How can an antibody hold a surface where exposed hydrophobic side chains lie among acids and bases? That is the chemical problem posed by this patch of strands and loops on a DUF1827 family protein from Lactobacillus.

Target: MKLTNLLQLINNLNQNINFFIRINDTRLPLSKITITNTECLIYPGKKALTKAQILSLIKNLHHKGISLKIVDKEKRIPIYGIQINLEKSIVTLV

Starting antibody Fv: VH: EVQLVQSGAEVKKPGSSVKVSCKASGGTFSGYAVSWVRQAPGQGLEWMGVIVPKFDWTDYAQKFQGRVTITADESTSTAYMELSSLRSEDTAVYYCARSKEPRYYSYFAYWGQGTLVTVSS VL: NFMLTQPHSVSESPGKTVTISCTRSSGSIRSGYVQWYQQRPGSAPTTVIYRNNERPSGVPDRFSGSIDSSSNSASLTISGLKTEDEADYYCQSRDFNTDSQVFGGGTKLTVL

All structures and changes in binding here are computed predictions, with nothing measured at the bench. Antibody residues carry VH or VL and are numbered sequentially along each chain; unprefixed residues are the target's. Each step modifies the best design so far, the incumbent.

Problem: What does VH Y104->F do in CDR-H3?

Solution: The predicted effect is neutral, so the starting design remains the incumbent. Either ring rests against target D25, which suggests that the tyrosine hydroxyl adds little.

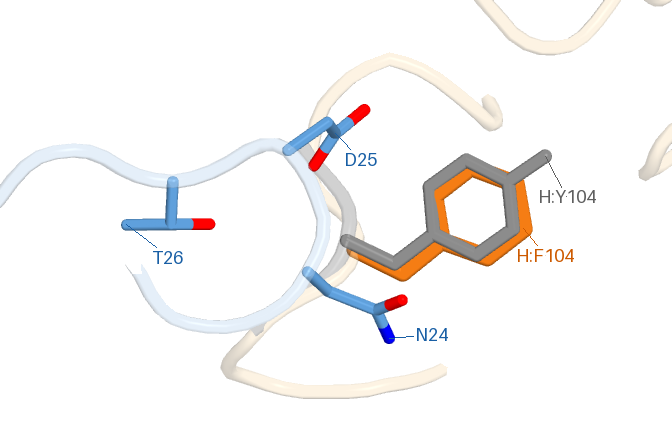
VH Y104->F, with the old side chain gray, the new one orange and target N24, D25 and T26 blue. Dashes in these pictures mark polar contacts in a single prediction; the text goes by what most predictions agree on, which may be fewer bonds.

Problem: How does VH R103->L / VL F96->S fare across CDR-H3 and CDR-L3?

Solution: Predicted binding is about unchanged, and neither mutation is kept. Leucine preserves packing on I23 and L28 but cannot form arginine's salt bridge to D72. Serine gives up the ring's contacts with R22, N24 and D25. New contacts to R27 from VH W57 and VH D59 may compensate.

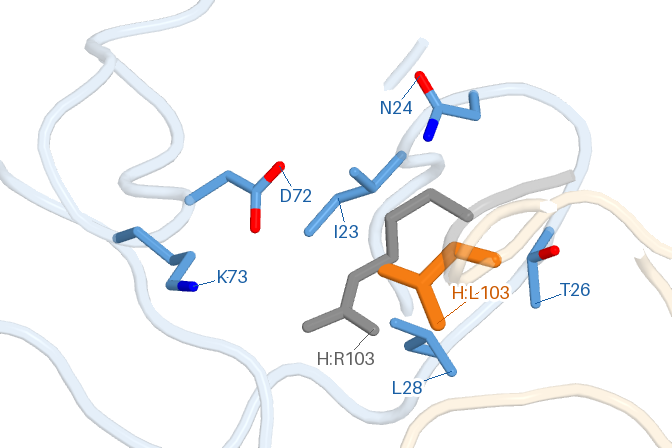
VH R103->L with target I23, T26, L28 and D72.

Problem: What about VL F96->N alone?

Solution: This too is neutral in the prediction and is set aside. Asparagine trades the aromatic packing for a backbone hydrogen bond with Q83. VH D59 gains salt bridges to R27 and K88, perhaps offsetting the loss.

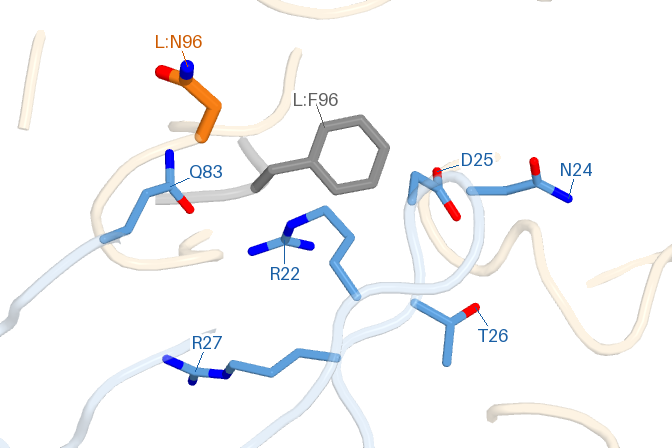
VL F96->N among target R22, N24, D25, R27 and Q83.

Problem: What follows from VL R94->Y in CDR-L3?

Solution: The predicted effect is strongly negative, and the incumbent stays. Arginine only grazes D25, and the variant has no reliable placement, so contacts cannot explain the drop. A rigid ring may fit poorly here.

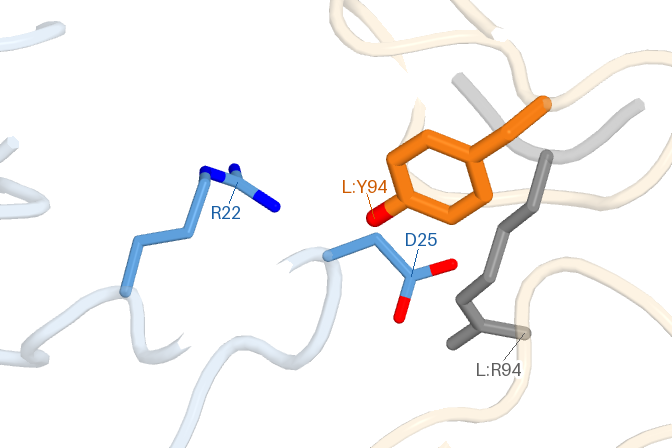
VL R94->Y beside target R22 and D25.

Problem: How does VH D56->G / VH R103->L compare?

Solution: The pair makes no clear difference to predicted binding and is dropped. In CDR-H2, VH position 56 merely brushes K46 either way. Leucine again loses the D72 salt bridge but holds I23 and L28, and new backbone hydrogen bonds with D25 and T26 may make up the difference.

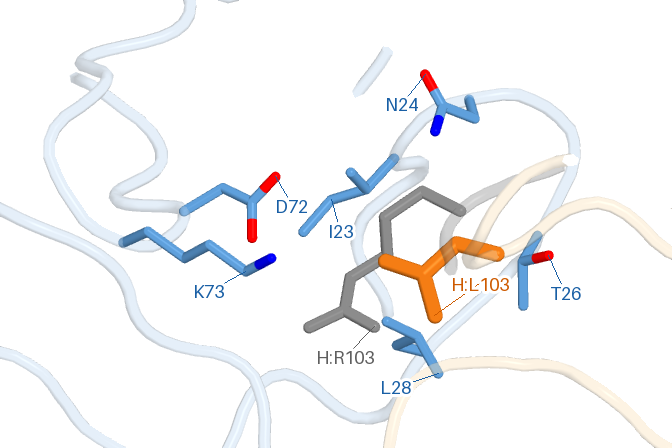
VH R103->L near target I23, T26, L28 and D72.

Problem: What happens with VH S106->Y / VL Y33->H, in CDR-H3 and CDR-L1?

Solution: A large negative effect is predicted, and both are discarded. In the incumbent, the serine hydrogen bonds to D25, while VL Y33 skims N24. No dependable complex emerges for the variant. Crowding at D25 is plausible, though neither mutation is tested alone.

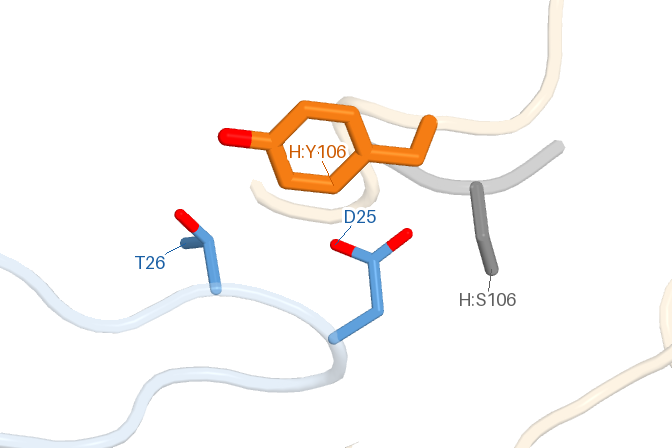
VH S106->Y with target D25 and T26.

Problem: And VH R103->L / VL D99->G?

Solution: The predicted effect is sharply negative, leaving the incumbent in place. The mutations remove the charges that pair with D72 and R27, and the binding geometry becomes uncertain. Since the leucine is tolerated in other pairings, suspicion falls on the CDR-L3 glycine or on the combination.

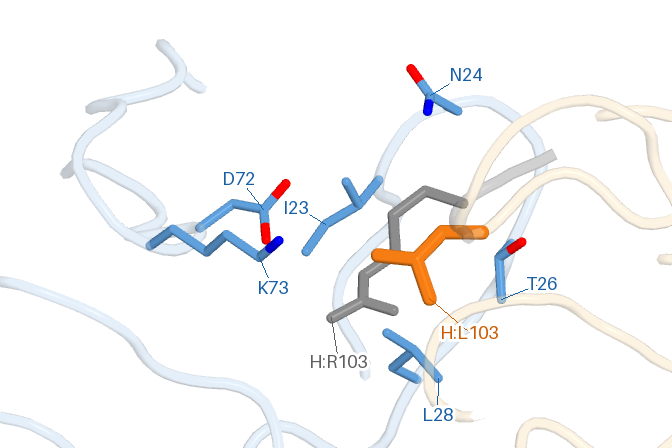
VH R103->L alongside target I23, L28 and D72.

Problem: What does VH G31->D do in CDR-H1?

Solution: Its predicted effect is positive, making this the new incumbent. Glycine has no lasting contact with the target, whereas aspartate forms a salt bridge with K73 in a loop. That added charge pair probably explains the gain, and VH R103 also picks up a backbone hydrogen bond with T26.

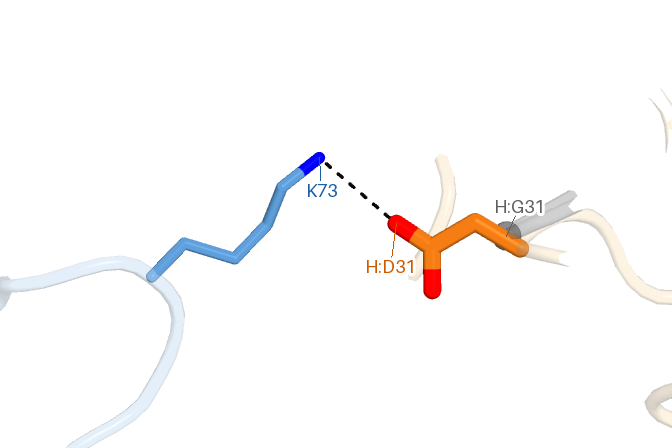
VH G31->D and target K73.

Problem: How does VH F55->M / VH Y104->L fare?

Solution: The predicted effect is negative, so the pair is not kept. In CDR-H2, phenylalanine covers L28, P44 and G45, while methionine reaches only G45. Leucine still lies against D25. The lost coverage is a likely cause, but this step cannot separate the mutations.

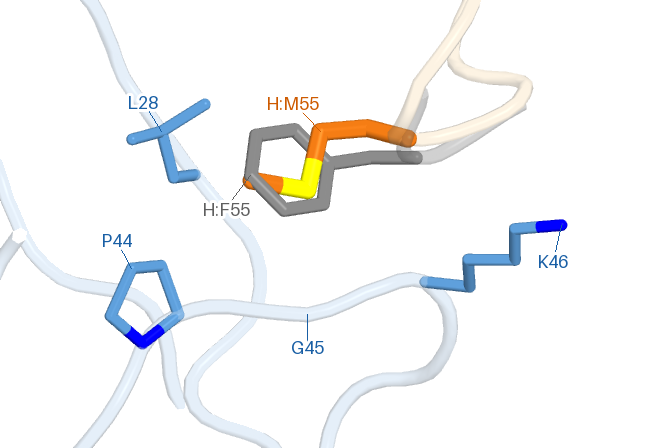
VH F55->M with target L28, P44, G45 and K46.

Problem: What comes of VH Y104->F / VH S106->P?

Solution: The pair is strongly negative for predicted binding and is rejected. No trustworthy bound arrangement is found. Phenylalanine alone is neutral in the first step, which points toward proline: it restricts the backbone and lacks both the hydroxyl and the amide hydrogen that serine can offer D25.

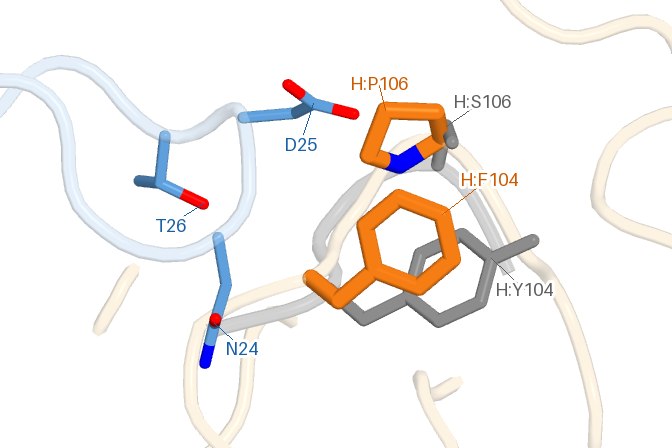
VH Y104->F / VH S106->P beside target N24, D25 and T26.

Problem: What does VH F55->M do by itself?

Solution: The effect is predicted to be negative, and phenylalanine stays. Methionine touches L28 and G45 but misses P44, and VH W57 loses P29. A flexible chain seems a poor substitute for a flat ring on this patch.

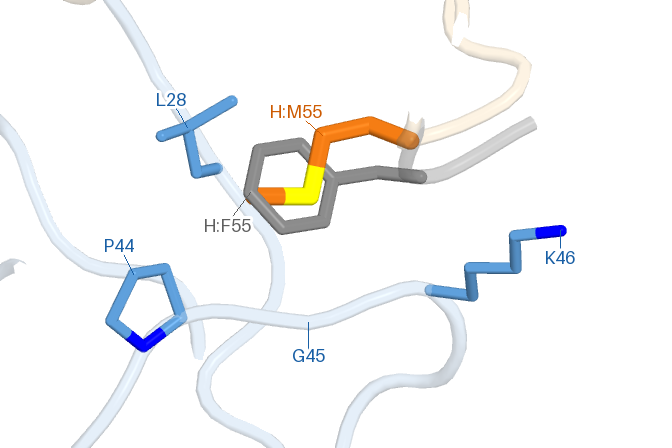
VH F55->M near target L28, P44 and G45.

Problem: What about VH D59->N in CDR-H2?

Solution: Predicted binding hardly moves, and aspartate is retained. Neither residue contacts the target steadily in this comparison, so removing the charge apparently costs little.

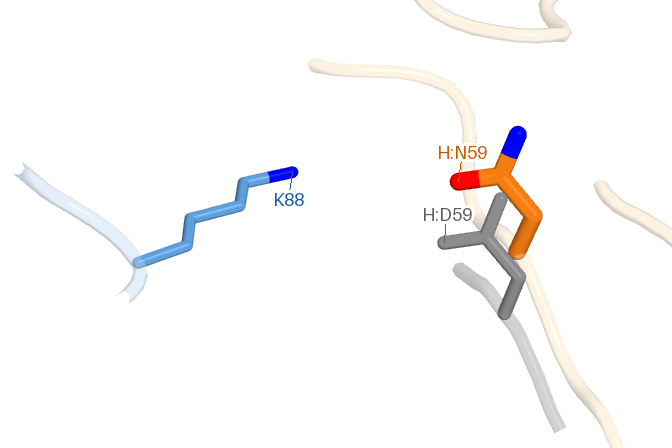
VH D59->N and target K88.

Problem: How does VH F55->Y compare?

Solution: A negative effect is predicted, and the incumbent holds. Tyrosine covers the same L28, P44 and G45, so the contacts leave the result unexplained. Its hydroxyl may be costly to bury there.

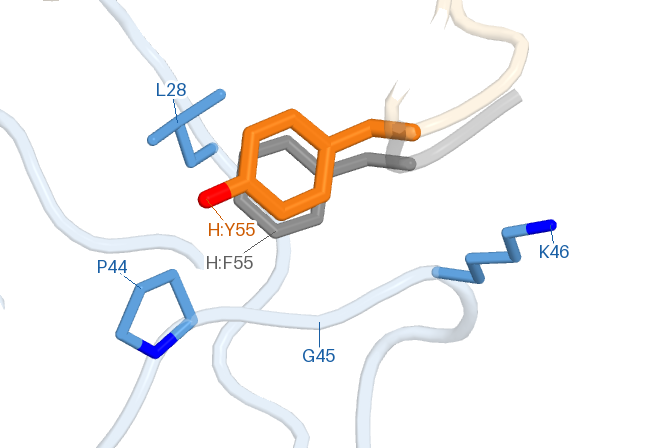
VH F55->Y with target L28, P44, G45 and K46.

Problem: What happens with VL D99->S?

Solution: The predicted effect is negative, so serine is not adopted. In the incumbent, aspartate forms salt bridges with R22 and R27, whereas serine scarcely reaches R27. VH D59 now pairs with R27, apparently without repaying the loss.

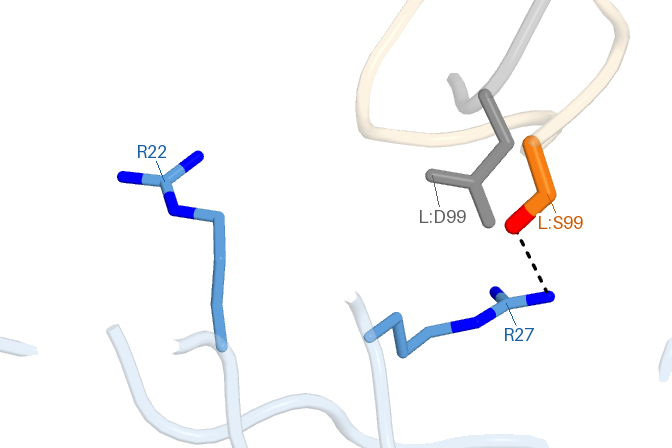
VL D99->S beside target R22 and R27.

Problem: What follows from VH Y105->I in CDR-H3?

Solution: The predicted effect is positive, and isoleucine joins VH D31 in the incumbent. Both old and new residues pack against T26 and make a backbone hydrogen bond with D25, so local contacts offer no clear reason. Elsewhere, VH W57 gains L28 and VL N97 loses its packing on Q83, hinting at a small shift in fit.

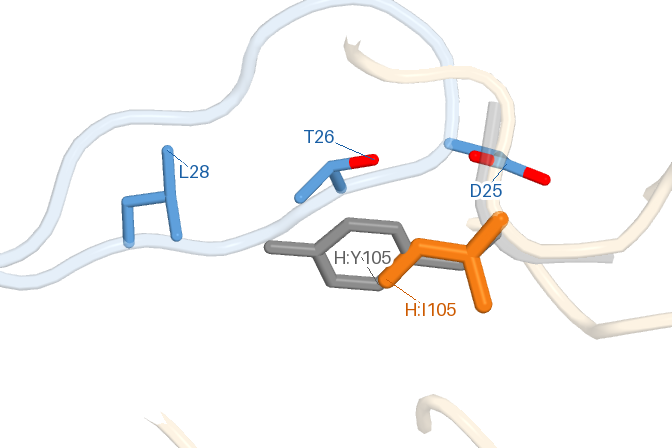
VH Y105->I with target D25, T26 and L28.

Problem: How does VH D31->L fare?

Solution: It has a negative predicted effect, and aspartate remains. Leucine only brushes K73, where aspartate both packs and forms a salt bridge. Together with the glycine comparison, this suggests that charge matters here more than bulk.

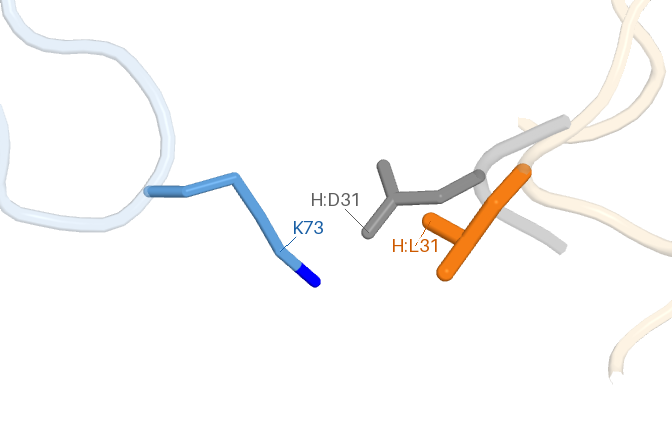
VH D31->L and target K73.

Problem: What does VL R94->L / VL D99->N do?

Solution: Together they have a positive predicted effect, and both enter the incumbent. Leucine packs against D25, which arginine only grazes. Asparagine loses the R27 salt bridge but keeps that packing and hydrogen bonds to R22. Meanwhile VH D59 pairs with R27 and VH V52 meets L28, although VL N97 loses its hydrogen bonds. Neither mutation can be credited alone.

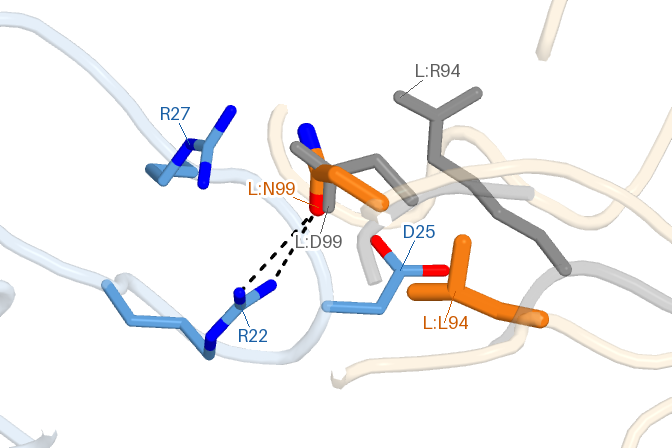
VL R94->L / VL D99->N among target R22, D25 and R27.

Problem: What comes of VH W57->Q / VH R103->W?

Solution: The predicted effect is heavily negative, and the incumbent stands. VH W57 ordinarily lies on F20 and P29, while VH R103 packs along I23, T26 and L28 and pairs with D72. The variant cannot be placed with confidence, so lost packing, lost charge and excess bulk all remain possible causes.

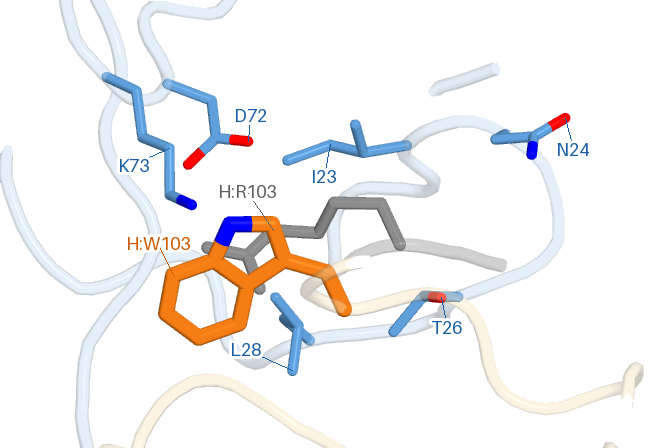
VH R103->W, overlaid on the incumbent's pose, with target I23, T26, L28 and D72.

The best design overall carries VH G31->D / VH Y105->I / VL R94->L / VL D99->N. Its predicted binding is far better than the start's, and its interface is confidently modelled.

Final design: VH: EVQLVQSGAEVKKPGSSVKVSCKASGGTFSDYAVSWVRQAPGQGLEWMGVIVPKFDWTDYAQKFQGRVTITADESTSTAYMELSSLRSEDTAVYYCARSKEPRYISYFAYWGQGTLVTVSS VL: NFMLTQPHSVSESPGKTVTISCTRSSGSIRSGYVQWYQQRPGSAPTTVIYRNNERPSGVPDRFSGSIDSSSNSASLTISGLKTEDEADYYCQSLDFNTNSQVFGGGTKLTVL

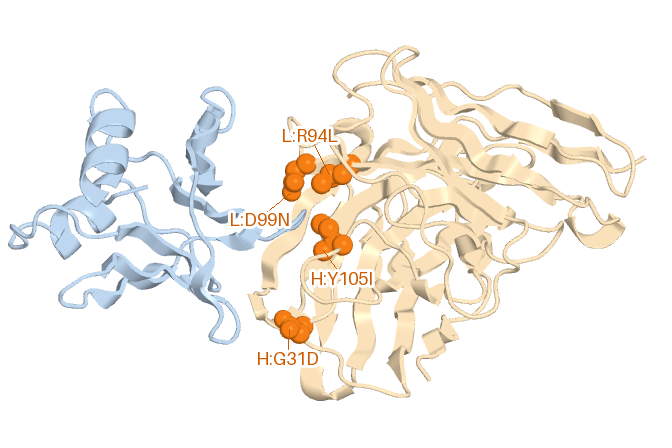
The whole final complex, with the target pale blue, the binder pale orange and side chains that differ from the start as orange spheres.

What, then, does this target want from a binder? The predictions favor nonpolar cover from CDR-H2, with VH F55 on L28, P44 and G45 and VH W57 on F20 and P29. Around D25 and T26 they favor a small hydrogen-bonding serine at VH 106 and isoleucine at VH 105. They also favor an acid at VH 31 facing K73, and leucine at VL 94 combined with asparagine at VL 99, a polar residue that reaches R22 and R27. VH R103 pairs with D72, though leucine is tolerated there in some combinations, and VL 96 need not be aromatic.

The predictions disfavor methionine or tyrosine at VH 55, leucine at VH 31, tyrosine at VL 94 and serine at VL 99. On the weaker evidence of paired mutations, they also argue against tyrosine or proline at VH 106, glycine at VL 99, and glutamine at VH 57 together with tryptophan at VH 103.